# Mutations in a minibinder against Enterococcus 5-formyltetrahydrofolate cyclo-ligase

The target was 5-formyltetrahydrofolate cyclo-ligase from Enterococcus.

Target sequence: MTKQQLREQVLYALTRYSQTQEKHDEECHLGAKLLASPSFKQARSIGIYRSMAHEVDTWPIIQEALKTKQVSVPVVKQKRLVFQEIFPDTQYEKSNFGILEPMDAPEIVPETLDLLIVPGVAFTQSGKRLGYGGGYYDRFLTANAHTTISLAMQLQLVSEEILPIEAHDQRIQQILTV

Starting binder sequence: SHDMFKHVDPENPWYAVALAQVLAEDGKISPSDLDVAINAHKKLLKEYKPGSEEYKDIKHNIKKLKRIKKKVE

Folding the sequences together gives this model.
């Protein structure tokens, strides 16, 4: 199975799942588990993506984190991943690609992030990650060491054998599941 | 609404294809919706070098969308 075939299969399953109560229940449990984790509680500065419909809904996690932490969201600029700090009153605009991006948000220095919540299409329990194909997180993680967590719904967990990842791909430190 | 078909996320070109397949199976997408998605992918393709992984992925997605369109016609 190729990376392309695996992406197609998992994204199809996630797209079906995104319309179900089971997805809502699972993502709520994942959010609660993240909020209760020592890594999240101890982090003062968190990088976290603004989720798409097929992903674990990160907005409730972001809103909770903003109460006590510095929160930054990824934005693609000039084919690079940068993180921009957001606040409770940050305004958002839809990009030409339909993604909500913060307006007038300052870019942060990546080394200030204590915890990075990393998205992906599929994961193994050992921390292998299949990304969306742009390579942005792989390049970002290569540049700096971070504490990393990914939120994985059961549909996104695959065996080590079917995830065709090269030895040099970045591993996620913790794959959080419920 | 199928607004995501007008634009392709360069971070996730695969999601539009997955959504199109789901909607086609459910009888909830038209050939004209698929033409919008195809044209959006063709525009995105121009931003990448032939032979790059991104170019190959987008080109594959166009083929997939055309296959879906043929099935719903």
């Amino acid at each position: 199975m190729t990376k392309q075939q695996l992406r197609e299969q998992v994204l199809y399953a996630l797209t079906r799942y995104s319309q179900t109560q089971e997805k809502h229940d699972e993502e709520c449990h994942l959010g609660a588990k993240l909020l209760a984790s020592p890594s999240f509680k101890q982090a003062r500065s968190i990088g976290i993506y603004r989720s798409m419909a097929h992903e674990v809904d990160t907005w409730p996690i972001i809103q909770e984190a903003l109460k006590t932490k510095q929160v930054s969201v990824p934005v693609v600029k000039q084919k690079r991943l940068v993180f921009q700090e957001i606040f409770p009153d940050t305004q958002y605009e839809k990009s030409n690609f339909g993604i909500l991006e913060p307006m007038d948000a300052p870019e942060i220095v990546p080394e200030t992030l204590d915890l990075l919540i990393v998205p992906g299409v599929a994961f193994t329990q050992s921390g292998k990650r299949l990304g969306y194909g742009g390579g942005y997180y792989d390049r970002f993680l290569t540049a700096n060491a971070h504490t990393t967590i990914s939120l994985a719904m059961q549909l996104q967990l695959v065996s080590e054998e079917i995830l065709p990842i090269e030895a040099h791909d970045q591993r996620i430190q913790q794959i959080l599941t419920v | 609404s199928h607004d995501m078909f007008k634009h392709v996320d360069p971070e996730n070109p695969w999601y539009a294809v997955a959504l199109a397949q789901v909607l086609a199976e459910d009888g909830k997408i038209s050939p004209s919706d698929l033409d919008v998605a195809i044209n959006a992918h063709k525009k995105l393709l121009k931003e990448y070098k032939p032979g790059s992984e991104e170019y190959k992925d987008i080109k594959h997605n166009i083929k997939k969308l055309k296959r879906i369109k043929k099935k719903v016609e």

All structures and outcomes reported here were computed, and none has been confirmed by experiment.

## Round 1: A18P

A18P was expected to leave binding about as it was. In the binder's first helix, Ala18 lay against target Leu11, and proline reached target Tyr12 as well. Binder Trp14, however, lost contact with target Gln4, Arg7 and Glu8, which may have offset the gain. The starting design remained the incumbent.

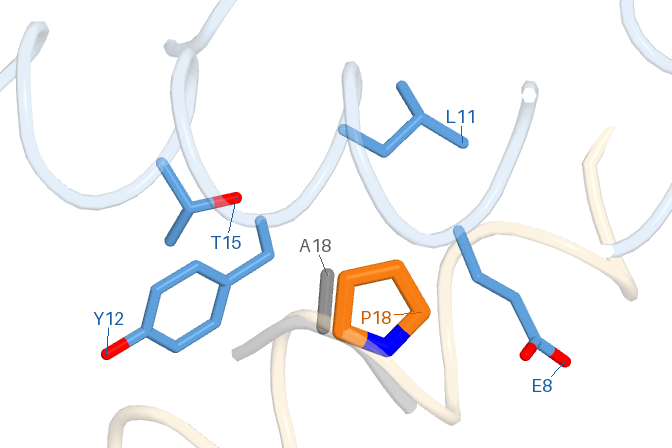
A18P beside target Glu8, Leu11, Tyr12 and Thr15, with the old side chain gray, the new one orange and target residues blue. These views use one predicted model apiece and draw its polar contacts as dashes; the description keeps to bonds found in a majority of the models.

## Round 2: E11D, W14Y and E25Y

Compared with the incumbent, the E11D, W14Y and E25Y variant ranked far lower for predicted binding. Binder Glu11, in a loop, had rested on target Tyr136, while in the first helix Trp14 had covered target Gln4, Arg7, Glu8 and Leu11, and Glu25 had engaged target Tyr12 and Arg16. The variant could not be placed reliably, and no single mutation could be blamed.

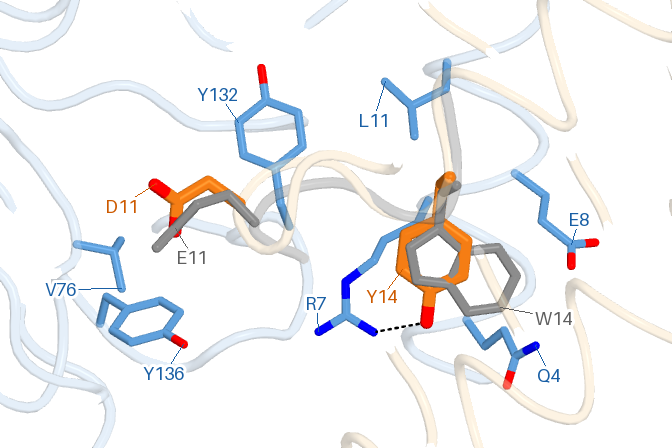
W14Y and E11D with target Gln4, Arg7, Glu8, Leu11, Tyr132 and Tyr136.

## Round 3: A18Q

The A18Q mutant looked like a step backward in the prediction. Whereas binder Ala18 had sat against target Leu11, the glutamine variant gave no dependable binding arrangement. A longer, polar side chain was probably ill suited to this close hydrophobic contact.

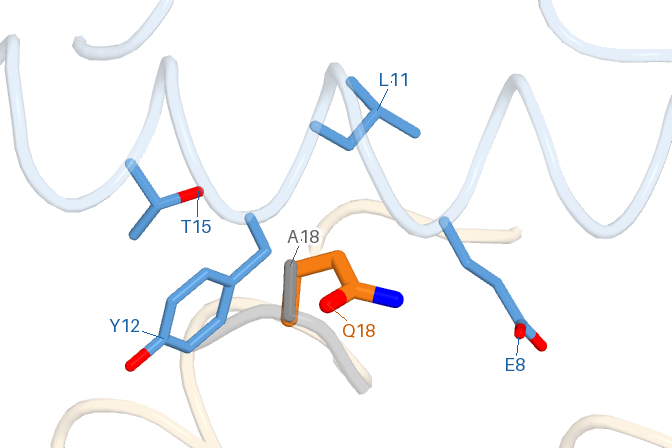
A18Q near target Glu8, Leu11, Tyr12 and Thr15.

## Round 4: K64T

K64T was predicted to make little difference to binding and was not retained. Lys64, in the binder's third helix, had formed a salt bridge with target Glu8, which the short, neutral threonine hardly reached. That charge pair therefore seemed dispensable.

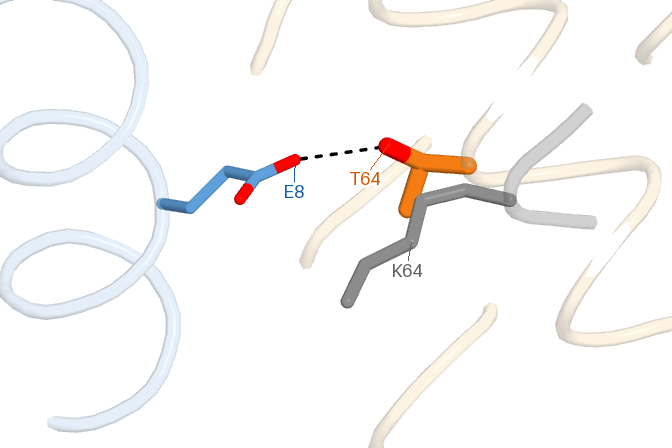
K64T and target Glu8.

## Round 5: E25W

Set against the incumbent, E25W ranked far lower for computed binding. Binder Glu25 had both leaned on and hydrogen-bonded to target Tyr12, besides forming a salt bridge with target Arg16. With tryptophan, the complex could not be modelled with confidence. The likely cause was the exchange of a carboxylate serving two partners for a bulky, uncharged ring.

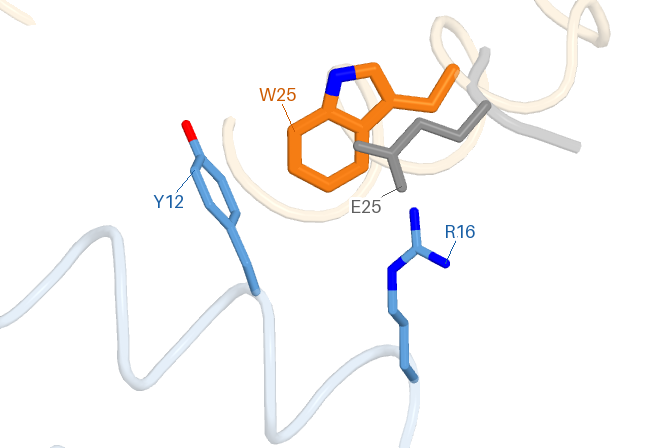
E25W with target Tyr12 and Arg16.

## Round 6: P10A

The P10A mutant emerged as a predicted improvement and became the incumbent. Pro10, in the binder's loop before the first helix, had packed against target Phe97. Alanine only grazed target Phe97, Tyr132, Gly133 and Gly134. Binder His7 also left target Phe97, and binder Trp14 left target Glu8. These losses did not explain the gain, although removing proline may have let the loop settle more favorably.

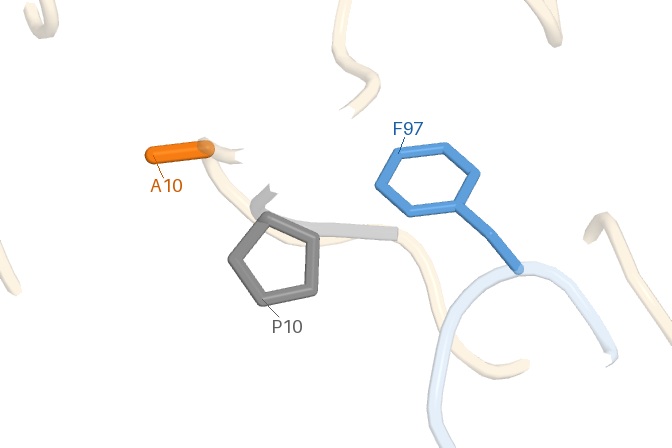
P10A beside target Phe97.

## Round 7: W14F, A37L and E54Q

Together, W14F, A37L and E54Q were expected to improve binding, and all three were carried forward. The smaller Phe14 kept the binder's contacts with target Gln4 and Arg7 but gave up target Leu11. Position 37, in the second helix, had no persistent target contact before or after, and position 54, in the third, still only brushed target Gly133. Binder Tyr15 gained target Phe97, while binder Asn12 lost target Tyr132. The benefit could not be assigned to any one mutation.

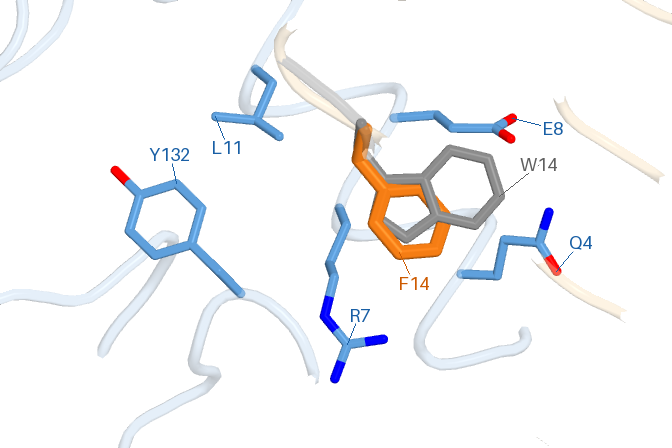
W14F among target Gln4, Arg7, Glu8, Leu11 and Tyr132.

## Round 8: E11D

Relative to the new incumbent, E11D ranked lower for predicted binding. Binder Asp11 preserved the packing of Glu11 on target Tyr136 and added a hydrogen bond to it. In the same loop, binder Val8 gained target Phe97, but binder Asp9 lost its hydrogen bond to target Asn96. The shorter side chain may have drawn the loop into a less favorable position.

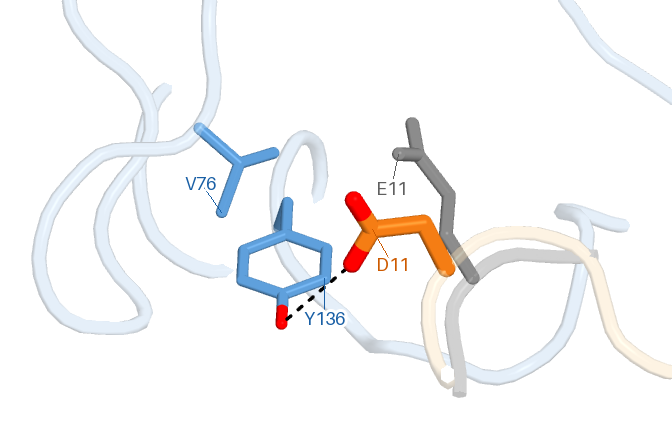
E11D with target Val76 and Tyr136.

## Round 9: Q21E

The Q21E mutant appeared neutral in the prediction and was not kept. Glutamate lay against target Tyr12 in place of the similarly shaped Gln21 of the binder's first helix. Elsewhere, binder Glu47 gained a salt bridge with target Lys79, and binder His60 lost a hydrogen bond to target Gln4. Position 21 evidently tolerated a negative charge.

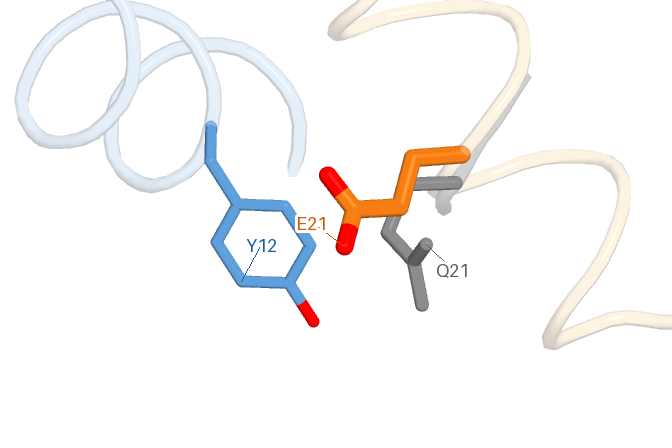
Q21E against target Tyr12.

## Round 10: V22Q

V22Q was expected to weaken binding severely. Val22, in the binder's first helix, had nestled among target Tyr12, Thr15 and Arg16, whereas the mutant yielded no trustworthy pose. A compact hydrophobic group presumably fitted between these side chains better than a longer polar one.

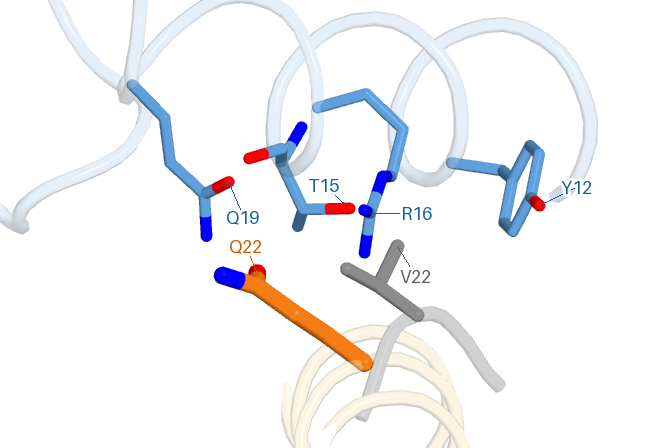
V22Q among target Tyr12, Thr15, Arg16 and Gln19.

## Round 11: D26Y

Benchmarked against the incumbent, D26Y ranked far lower for modelled binding. Asp26, late in the binder's first helix, had formed a second salt bridge with target Arg16, alongside binder Glu25. The tyrosine variant could not be positioned with any certainty. Lost charge, added bulk or both could have been responsible.

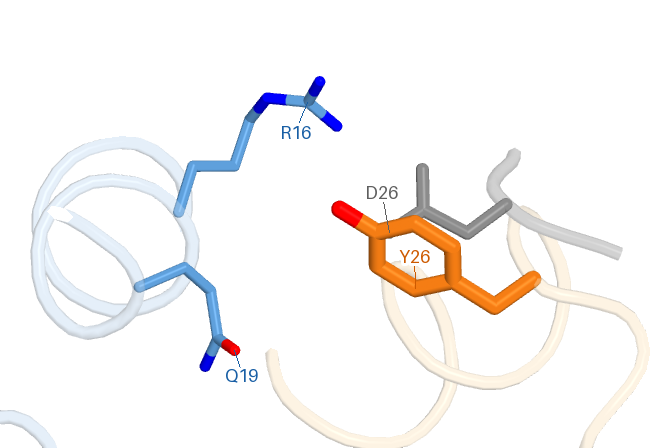
D26Y near target Arg16 and Gln19.

## Round 12: V22Y

The V22Y mutant looked like a large predicted setback. No reliable complex emerged once tyrosine replaced the binder valine that had contacted target Tyr12, Thr15 and Arg16. Taken with V22Q, this suggested a snug site with little room for a larger, polar-tipped side chain.

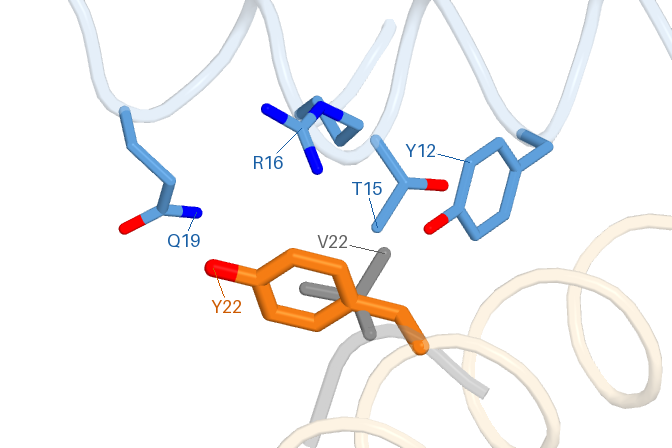
V22Y among target Tyr12, Thr15, Arg16 and Gln19.

## Round 13: A18P

Applied to the current incumbent, A18P was expected to weaken binding. Proline again added target Tyr12 to alanine's contact with target Leu11, and binder Phe14 gained target Tyr132 and Gly133. However, binder Tyr15 lost target Met52, and binder His60 lost both its packing and its hydrogen bond with target Gln4. Proline lacks the amide hydrogen a helix uses, and may have disturbed neighboring contacts in both designs, with a net cost only in this one.

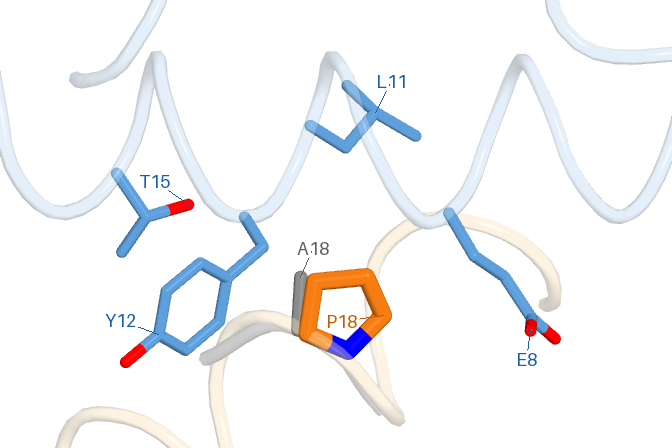
A18P with target Glu8, Leu11, Tyr12 and Thr15.

## Round 14: E11M, L19V and Q21W

The variant combining E11M, L19V and Q21W ranked far below the incumbent for predicted binding. Binder position 11 moved from target Tyr136 to target Phe97. In the first helix, position 19 still skimmed target Thr15, and position 21 stayed on target Tyr12. Binder Asn12 exchanged target Met52 for Tyr132, binder Asp9 lost its hydrogen bond to target Asn96, and binder Ala16 left target Phe97. The loop appeared to have shifted, but the responsible mutation was not isolated.

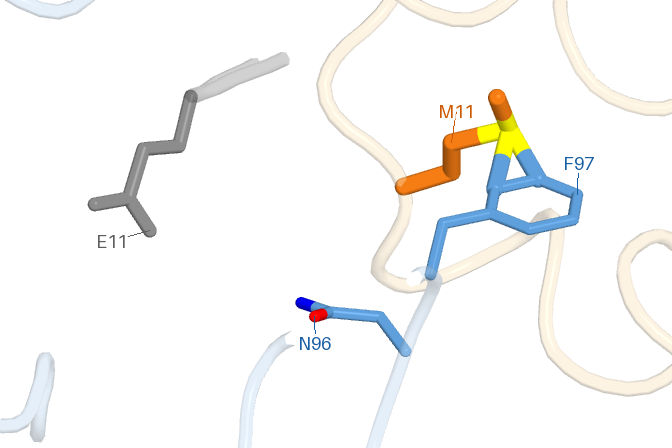
E11M with target Asn96 and Phe97, the old binder laid onto the new pose.

## Round 15: E11H

The E11H mutant seemed, by prediction, neither better nor worse, and the incumbent stood. Binder His11 maintained glutamate's contact with target Tyr136 and also touched target Val76. Since histidine was tolerated and aspartate was not favored, reach and packing may have mattered more here than negative charge.

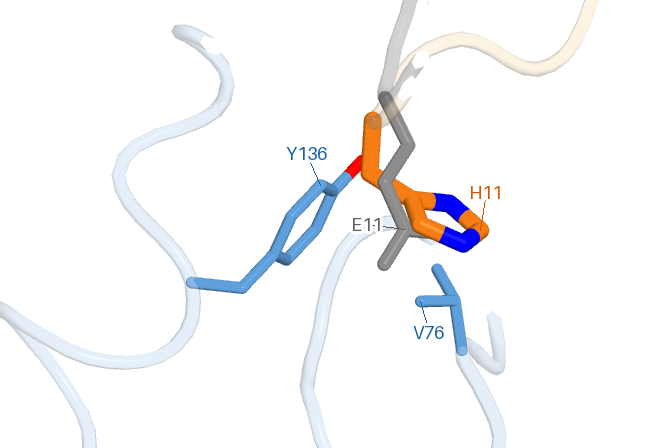
E11H beside target Val76 and Tyr136.

## Round 16: E11D, L19V and E25L

E11D, L19V and E25L were jointly predicted to weaken binding greatly, and the variant had no credible pose. Binder Glu11 had contacted target Tyr136, and binder Leu19 had just touched target Thr15. Leucine at position 25 could reproduce neither glutamate's hydrogen bond to target Tyr12 nor its salt bridge with target Arg16. That loss was a plausible contributor, but E11D had also been unfavorable alone.

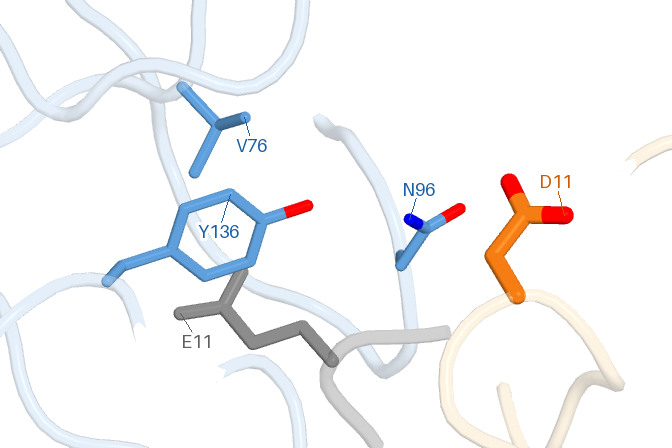
E11D with target Val76, Asn96 and Tyr136, the variant laid onto the earlier design's pose.

## Round 17: Y15W, A16I and E47L

Against the incumbent, the Y15W, A16I and E47L variant ranked far lower for computed binding. In the binder's first helix, Trp15 kept tyrosine's contacts with target Met52 and His54 and added a hydrogen bond to the latter. Yet positions 15 and 16 both lost target Phe97, as did binder Asn12, which now met target Tyr132. In the second helix, Leu47 lacked glutamate's faint contact with target Lys79, and binder His60 lost its hydrogen bond to target Gln4. The retreat from Phe97 offered a likely explanation, though the mutations were not separated.

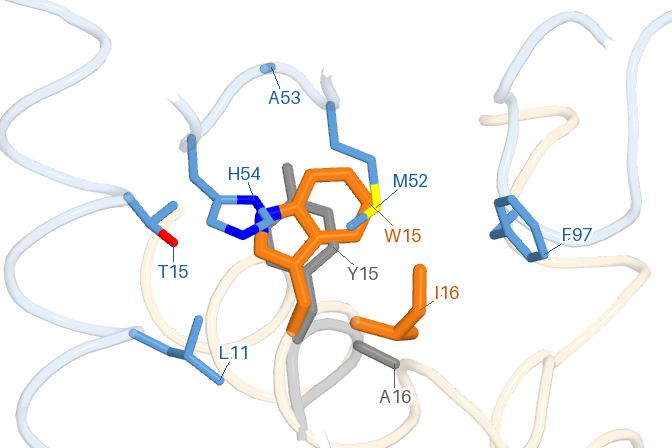
Y15W and A16I with target Leu11, Thr15, Met52, Ala53, His54 and Phe97.

## Round 18: P13S

The P13S mutant proved a large predicted improvement and became the incumbent. Neither proline nor serine, at the start of the binder's first helix, made lasting contact with the target. Nearby, binder Val8 gained target Phe97, and binder Glu11 gained packing on target Tyr132 and a hydrogen bond to the backbone of target Gly134. Binder Asp9 and His60 lost their hydrogen bonds to target Asn96 and Gln4, respectively, and binder Asn12 left target Met52. The effect was presumably indirect, with a freer backbone allowing the preceding loop to fit better.

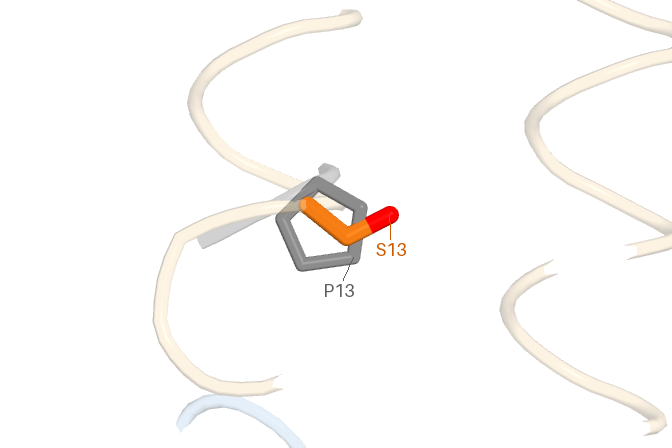
P13S, with no target residue close enough to be drawn.

## The resulting design and the target's preferences

The best design carried P10A, P13S, W14F, A37L and E54Q. It ranked far above the start for predicted binding, and its interface was modelled with confidence.

Final binder sequence: SHDMFKHVDAENSFYAVALAQVLAEDGKISPSDLDVLINAHKKLLKEYKPGSEQYKDIKHNIKKLKRIKKKVE

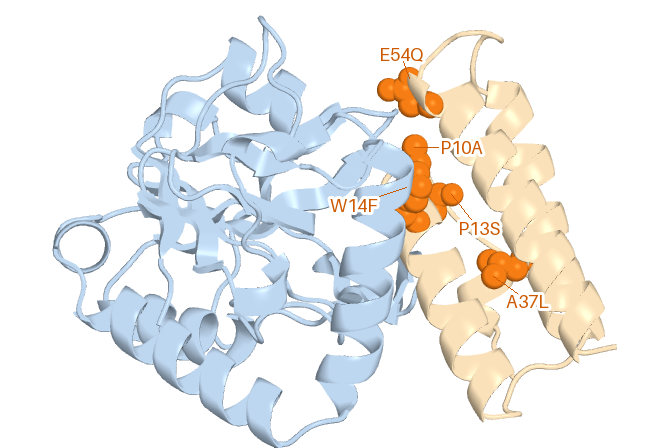
The whole final complex, with the target pale blue, the binder pale orange and the side chains that differ from the start as orange spheres.

The predictions favored a binder helix laid along the target's first helix. Small Ala18 faced target Leu11, compact Val22 fitted among target Tyr12, Thr15 and Arg16, and acidic Glu25 and Asp26 paired with target Arg16, with Glu25 also hydrogen-bonding to Tyr12. Binder Phe14, Asp57 and His60 together covered target Gln4, Arg7 and Glu8, although Asp57 and His60 were never varied. Binder positions 21 and 64 each tolerated a change of charge.

A second patch centered on target Phe97, which was surrounded by the largely hydrophobic set of binder Met4, Phe5, Val8, Asn12, Tyr15, Ala16 and Leu19. Binder Tyr15 also lay on target Met52 and His54, while binder Glu11 reached target Tyr132, Gly134 and Tyr136.

The predictions thus favored keeping both patches, with alanine and serine in place of the prolines at binder positions 10 and 13. They argued against aspartate at position 11, proline or glutamine at 18, larger polar side chains at 22, and aromatic replacements for the acids at 25 and 26.